# Fitting a helical minibinder to a Streptomyces cupin

This site poses a mixed chemical problem. A binder has to cover hydrophobic side chains on the target's strands, follow a loop rich in proline, tryptophan and glycine, and accommodate an arginine beside the nonpolar patch.

The target is a cupin domain-containing protein from an unclassified Streptomyces, and the binder is a 64-residue minibinder with three helices. All structures here are modeled, so read every binding effect as a prediction rather than a measurement.

Target sequence: MAPAPPGVRTAPLERHDAVPEPATTTTPAPDLAPGPAPSPRTAAPETPSLEGWSIVHVDDSVPWIPWGSDGKARARLTARADGYLMALVEAEPGYVTDPHTHAHTEFLYVIEGDCVNQGVPMTTGDVFAAAAGSRHSHFEALTPVRYLSVFKLPQDREDG

Starting binder: MKSIEEQMRELEEEAKKFKPRNDAERRLVENVREFVLLRKSKNPDEEAMKEFIEEVRERLKKRQ

This is the structural model for those sequences.
């Protein structure tokens, strides 16, 4: 497992483990030949179906779209399934969302950065879920922020 | 000079006529439709809209 990248300076991970009791053992040097290879599957699968899947290699082929009314954010619309969209958003400091009422539940994961959402500070690794019918009155980027948002369209509740 | 609303309608029509050849092109067409709905809530300014429209038109023309 690769160590966590140092993209944003976070507090160093310091563990204060209880010192494990070292067992002084006279165990023979392990002759750990790899265990037997797992048995091959009894039938090789055919090419897996991708029906209903959306797998996106996020690269330059996915255009940026404007995000919000202040010119301080942009998004890539990536995977979609069952009416849901996944938007990868980049926001500059000072980005503020336009207030809206959610037509559908929205999930959000802060990939990196600091923001305030509905008066609650959020940082790298934090998440929210906002149920349909809830009001989103304030989201503001305090630093450069990258986040993943998962939602259905239309985003706003409209009667019209 | 055409309004942004006119330019978006034209872009939508261009995207509807476009016959995608690969996944990136299919996604581009889908992104246009999705953005039409998203802009109601995101309300981007005119400059951002013009940049987006130009970028998508170039991609549709070049069949990238």
């Amino acid at each position: 497992m690769a160590p966590a990248p140092p993209g944003v300076r976070t507090a160093p991970l310091e563990r204060h483990d209880a010192v494990p009791e070292p067992a002084t053992t006279t165990t023979p040097a392990p002759d750990l030949a790899p265990g037997p290879a797992p048995s091959p599957r009894t039938a090789a699968p055919e090419t897996p179906s991708l029906e209903g899947w959306s797998i996106v290699h996020v690269d330059d082929s996915v255009p940026w779209i404007p995000w919000g009314s202040d010119g301080k954010a942009r998004a890539r619309l990536t995977a979609r399934a069952d009416g849901y969209l996944m938007a990868l958003v980049e926001a500059e400091p000072g980005y503020v969302t336009d207030p809206h009422t959610h037509a559908h539940t929205e999930f959000l994961y802060v990939i990196e950065g600091d923001c305030v959402n509905q008066g609650v500070p959020m940082t790298t690794g934090d998440v929210f879920a906002a149920a349909a019918g809830s009001r989103h009155s304030h989201f503001e980027a305090l630093t450069p922020v990258r986040y993943l948002s998962v939602f259905k369209l239309p985003q706003d509740r409209e009667d019209g | 000079m055409k309004s942004i609303e006119e330019q978006m309608r034209e872009l939508e029509e261009e995207a509807k006529k476009f016959k995608p050849r690969n996944d990136a092109e299919r996604r581009l067409v889908e992104n246009v439709r999705e953005f039409v709905l998203l802009r109601k809530s995101k309300n981007p300014d005119e400059e951002a809209m013009k940049e987006f429209i130009e970028e998508v038109r170039e991609r549709l023309k070049k069949r990238q």

Initially, binder helix 2 lies against target Leu77, Arg80 and Leu153, while the following loop and helix 3 meet the target loop from Asp60 to Ser69. Each candidate is built on and compared with the parent sequence, meaning the best design so far.

## F52W

Binder Phe52, in helix 3, rests on target Ile65 and Pro66. Given F52W, the candidate is expected to bind better than the parent sequence, and the substitution stays. Trp52 touches the same partners, perhaps covering them more fully, though the contacts show no clear cause.

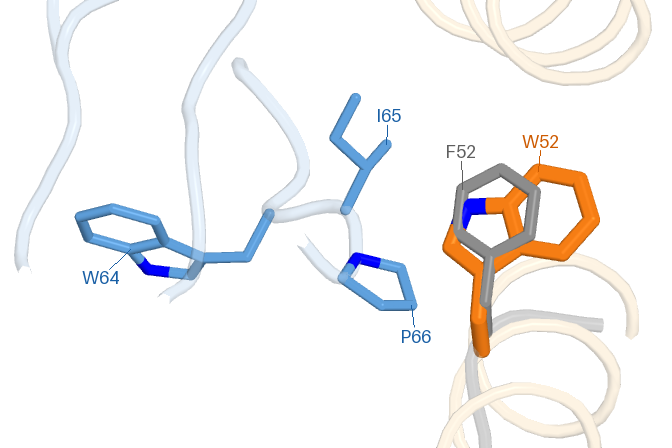
F52W beside target Trp64, Ile65 and Pro66, with the old side chain gray, the new one orange and target residues blue. Here and below, any dashes link polar atoms that lie close in one sampled model; the description keeps to bonds found in a majority of the models.

## E30D/K42M

Binder Glu30, in helix 2, forms a salt bridge with target Arg80. Lys42, in the binder loop, contacts target Trp67 and Gly68 and hydrogen-bonds to Ser69 and Gln155. What E30D/K42M does, basically, is leave predicted binding unchanged, so the parent sequence stands.

Asp30 keeps the bridge. Met42 keeps the packing but loses the hydrogen bonds, for which a new bond from binder Asn43's backbone to target Ser69 may compensate.

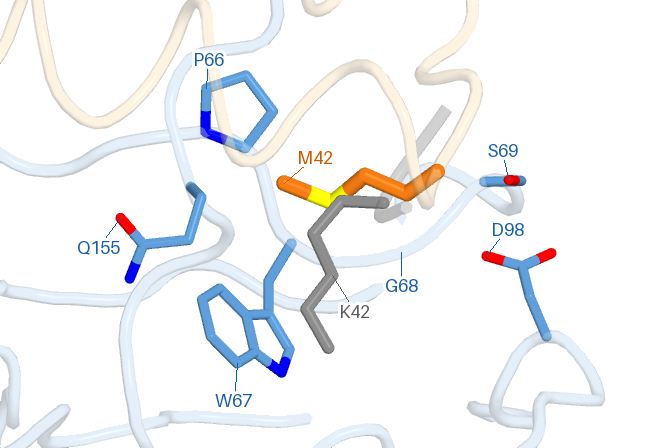
K42M near target Trp67, Gly68, Ser69 and Gln155.

## E30R/N31A/E34D

On binder helix 2, Glu30 and Glu34 pair with target Arg80, and Asn31 touches target Pro63. Glu34 also lies against target Leu77, Leu85 and Leu153. The E30R/N31A/E34D candidate's modeled binding falls far below that of the parent sequence, and it is dropped.

Ala31 still touches Pro63, and Asp34 keeps its bridge with less packing. Arg30, however, puts a positive charge beside target Arg80. Repulsion is a likely culprit, although binder Lys42 also loses its hydrogen bonds and no substitution is isolated.

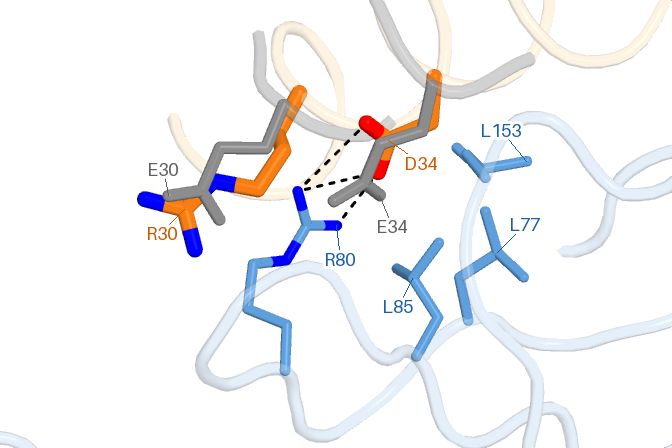
E34D and E30R with target Leu77, Arg80, Leu85 and Leu153.

## E34D/N43K/D45P

Binder Glu34 meets target Arg80 and the nearby leucines, while binder loop residues Asn43 and Asp45 only graze the target around Ser69. With E34D/N43K/D45P, binding is expected to surpass that of the parent sequence, and all three carry forward.

Asp34 holds the salt bridge, Lys43 stays peripheral, and Pro45 settles against target Ser69 and Gly71. Proline may steady the binder loop, and the loop's more positive charge may suit nearby target aspartates, but the credit cannot be divided.

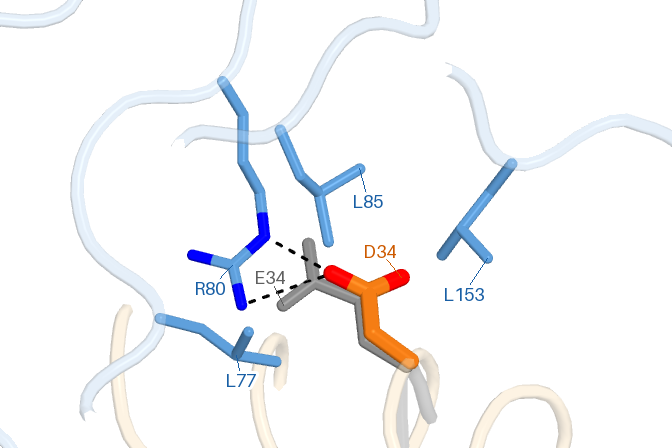
E34D among target Leu77, Arg80, Leu85 and Leu153.

## E30D/N31T/K42M

Binder Glu30 pairs with target Arg80, Asn31 touches target Pro63 and Leu77, and Lys42 follows target Trp67 through Ser69. The net effect of E30D/N31T/K42M is to boost predicted binding, making this the parent sequence.

Asp30 now only brushes Arg80, Thr31 sits on Pro63, and Met42 covers Trp67 and Gly68. Binder Lys43 and Trp52 gain hydrogen bonds to target Ser69 and Trp64, respectively. Since E30D/K42M was neutral earlier, threonine is a plausible contributor, but the background has changed too.

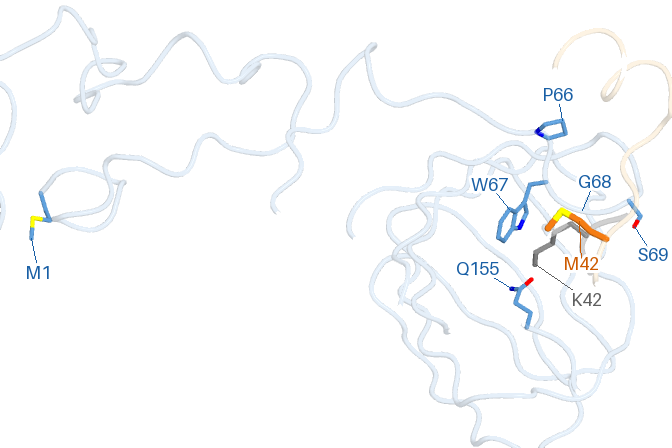
K42M alongside target Pro66, Trp67, Gly68 and Ser69.

## R27Y/D34E/P45M

Binder Arg27, in helix 2, hydrogen-bonds to target Ser61 and touches Val62. Asp34 bridges to target Arg80, and Pro45 meets target Asp70 and Gly71. In predicted binding, R27Y/D34E/P45M underperforms the parent sequence and is set aside.

Tyr27 trades the hydrogen bond for packing, Glu34 reaches target Leu77, and Met45 loses Gly71. Giving up that bond or proline's rigidity may outweigh the added contacts.

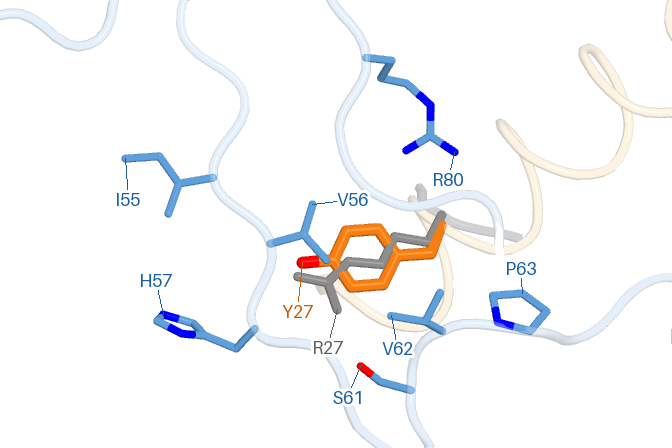
R27Y near target Val56, Ser61 and Val62.

## T31L/F35L/P45H

Binder Thr31 touches target Pro63, Phe35 on the same helix covers target Ile65 and Pro66, and Pro45 meets target Asp70 and Gly71. Given T31L/F35L/P45H, binding is expected to fall far short of the parent sequence's, so none is kept.

The binder cannot be placed reliably, leaving no new contacts to interpret. Losing both an aromatic face and a loop proline could be costly, but that is conjecture.

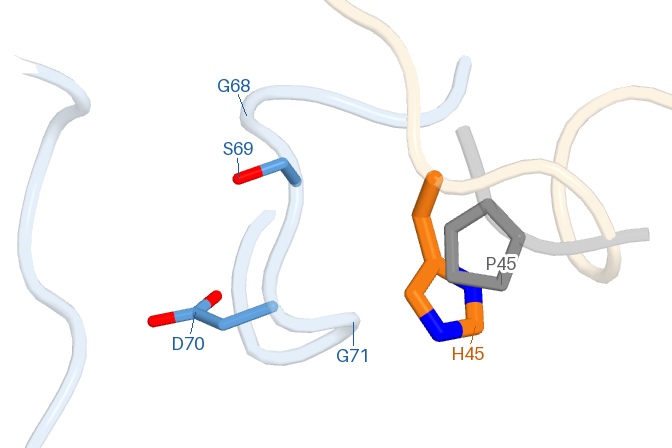
P45H with target Gly68, Ser69, Asp70 and Gly71.

## R21K

Binder Arg21 sits in a loop without lasting target contact. R21K essentially leaves computed binding as it was and is not adopted. Lysine preserves the charge and likewise finds no partner.

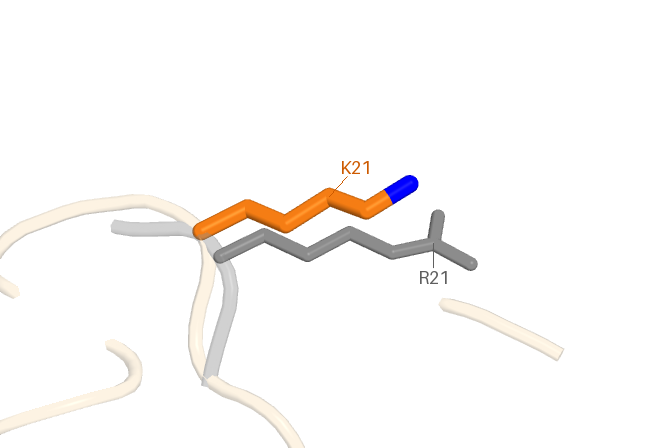
R21K, with no target residue close enough to draw.

## K61R

Binder Lys61, in helix 3, has no consistent target partner. The K61R candidate's modeled binding parallels that of the parent sequence, which stays. Arginine also fails to engage the target, probably explaining the tie.

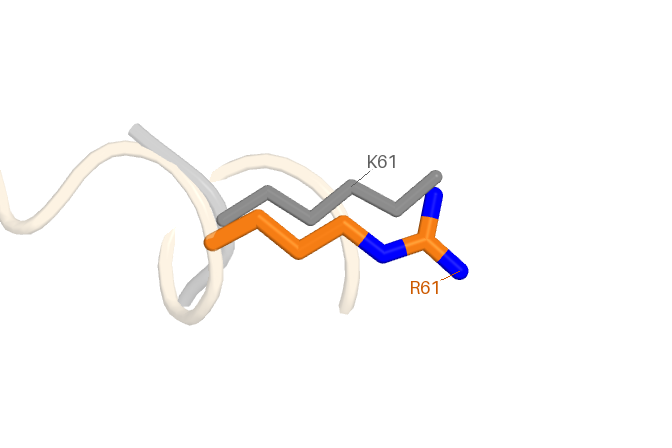
K61R, with the target outside drawing range.

## R27N/W52F

Binder Arg27 contacts target Ser61 and Val62, while Trp52 covers target Ile65 and Pro66 and bonds to Trp64's backbone. With R27N/W52F, the candidate is expected to bind better than the parent sequence and replaces it.

Asn27 hydrogen-bonds to target Arg80 and the Leu77 backbone. Phe52 keeps the packing, and binder Arg59 regains target Asp60 and Pro63. A neutral amide may suit Arg80's surroundings better than another cation, though neither substitution is tested alone here.

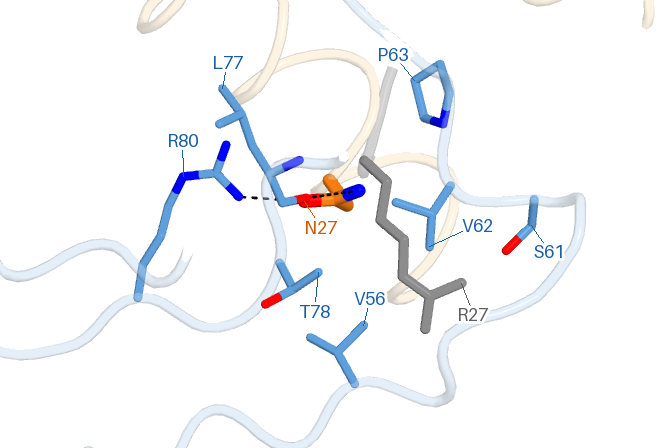
R27N with target Ser61, Val62, Leu77 and Arg80.

## V36A

Binder Val36, in helix 2, makes no persistent target contact. What V36A does is leave predicted binding about level, so valine remains. Alanine adds no contact, and binder Leu38 slips off target Trp67 without evident cost.

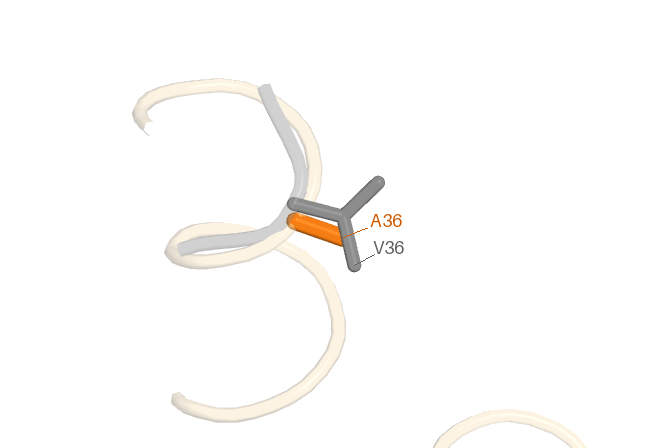
V36A, with no target residue near enough to show.

## V56A

Binder Val56, in helix 3, lies outside the interface. V56A matches the parent sequence in modeled binding and is not retained. Ala56 stays uninvolved, while binder Asn27 switches to target Ser61 and Val62, suggesting that it has more than one workable arrangement.

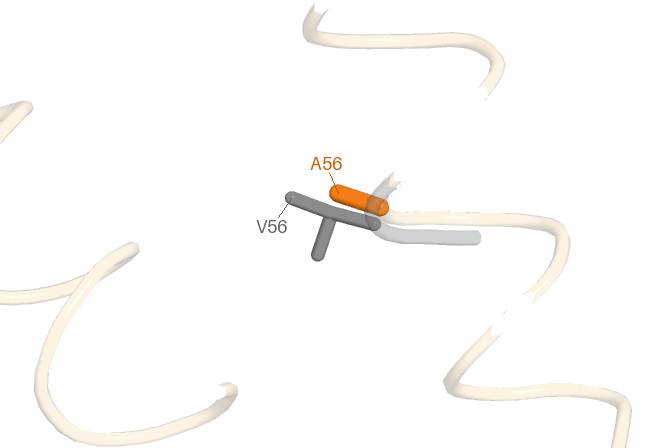
Binder V56A, with no target residue in range.

## I4V/R39A/V56A

Binder Ile4, Arg39 and Val56, one per helix, lack stable target contacts. Given I4V/R39A/V56A, binding is expected to roughly equal that of the parent sequence, which stands. The smaller replacements also miss the target, and lost loop contacts with target Ser69 and Asp70 appear tolerable.

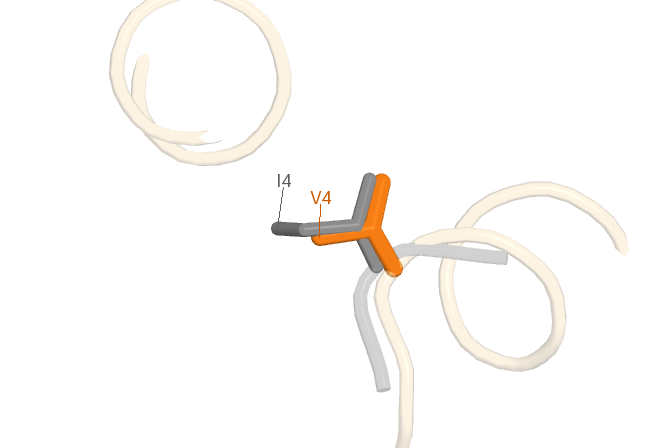
I4V, too distant for target residues to be drawn.

## S3T/K50R/K62E

Binder Ser3, near the N-terminus, and Lys50 and Lys62, in helix 3, have no regular target partners. S3T/K50R/K62E basically leaves predicted binding alone and is not carried forward. Even the charge reversal seems harmless, presumably because all three remain off the interface.

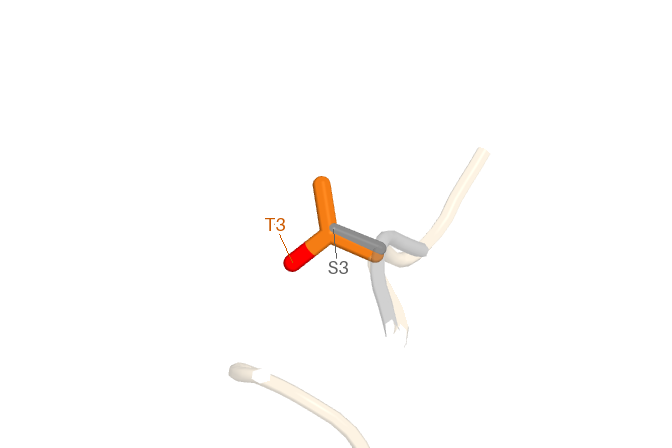
S3T, without any nearby target residue to display.

## A24I/L38R/P44R

In binder helix 2, Ala24 skims target Ser61, and Leu38 nestles among target Trp67, Leu77, Phe151, Leu153 and Gln155. Binder loop residue Pro44 rests on target Pro66. The A24I/L38R/P44R candidate underperforms the parent sequence in computed binding and is discarded.

Ile24 touches Ser61, Arg38 keeps only Trp67, bonding to its backbone, and Arg44 exchanges Pro66 for a backbone bond to target Ser69. Binder Phe35 also loses its packing. A charge in a hydrophobic pocket is the likeliest problem, though losing proline may contribute.

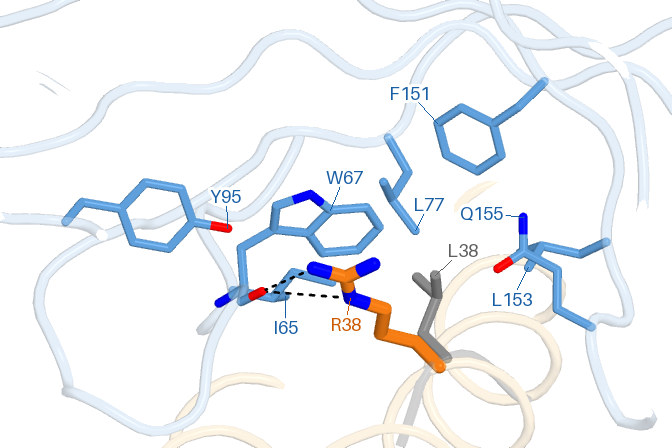
L38R with target Trp67, Leu77, Phe151 and Leu153.

## Q7L

Binder Gln7, in helix 1, has no sustained target contact. Given Q7L, the candidate is expected to bind about as well as the parent sequence, which is kept. Leu7 stays off the target, and a new contact between binder Leu28 and target Pro63 brings no apparent benefit.

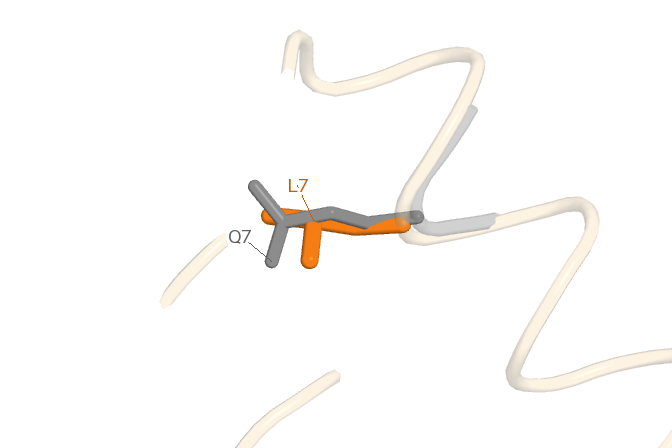
Q7L, with no target residue close enough to appear.

## What the predictions favor

The best design is the R27N/W52F candidate, with a confidently modeled interface and far better predicted binding than the start. Overall it carries R27N/E30D/N31T/E34D/K42M/N43K/D45P.

Final binder: MKSIEEQMRELEEEAKKFKPRNDAERNLVDTVRDFVLLRKSMKPPEEAMKEFIEEVRERLKKRQ

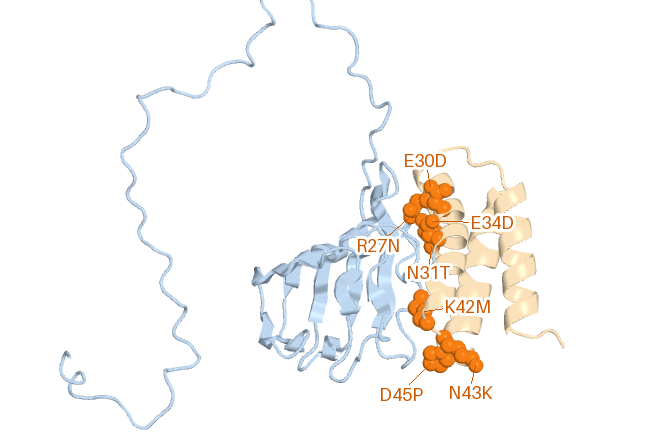
The final complex, with the target pale blue, the binder pale orange and side chains that differ from the start as orange spheres.

The predictions favor a nonpolar center. Binder Leu38 fills the pocket by target Trp67, Leu77 and Phe151, Leu37 covers target Leu153, and aromatic residues at binder positions 35 and 52 cover target Ile65 and Pro66. Binder Met42, Pro44 and Pro45 follow the target loop from Pro66 to Gly71.

Around that center, the models favor compact polar binder residues: Asn27 and Asp34 toward target Arg80, and Thr31 on target Pro63. Binder Arg59 adds hydrogen bonds to the target backbone at Asp60 and Ser61.

Most of these preferences rest on grouped substitutions or on contacts alone. With that caveat, the predictions argue against arginine at binder positions 30 and 38, and against giving up Phe35 or the loop prolines. Substitutions away from the interface bring no predicted gain.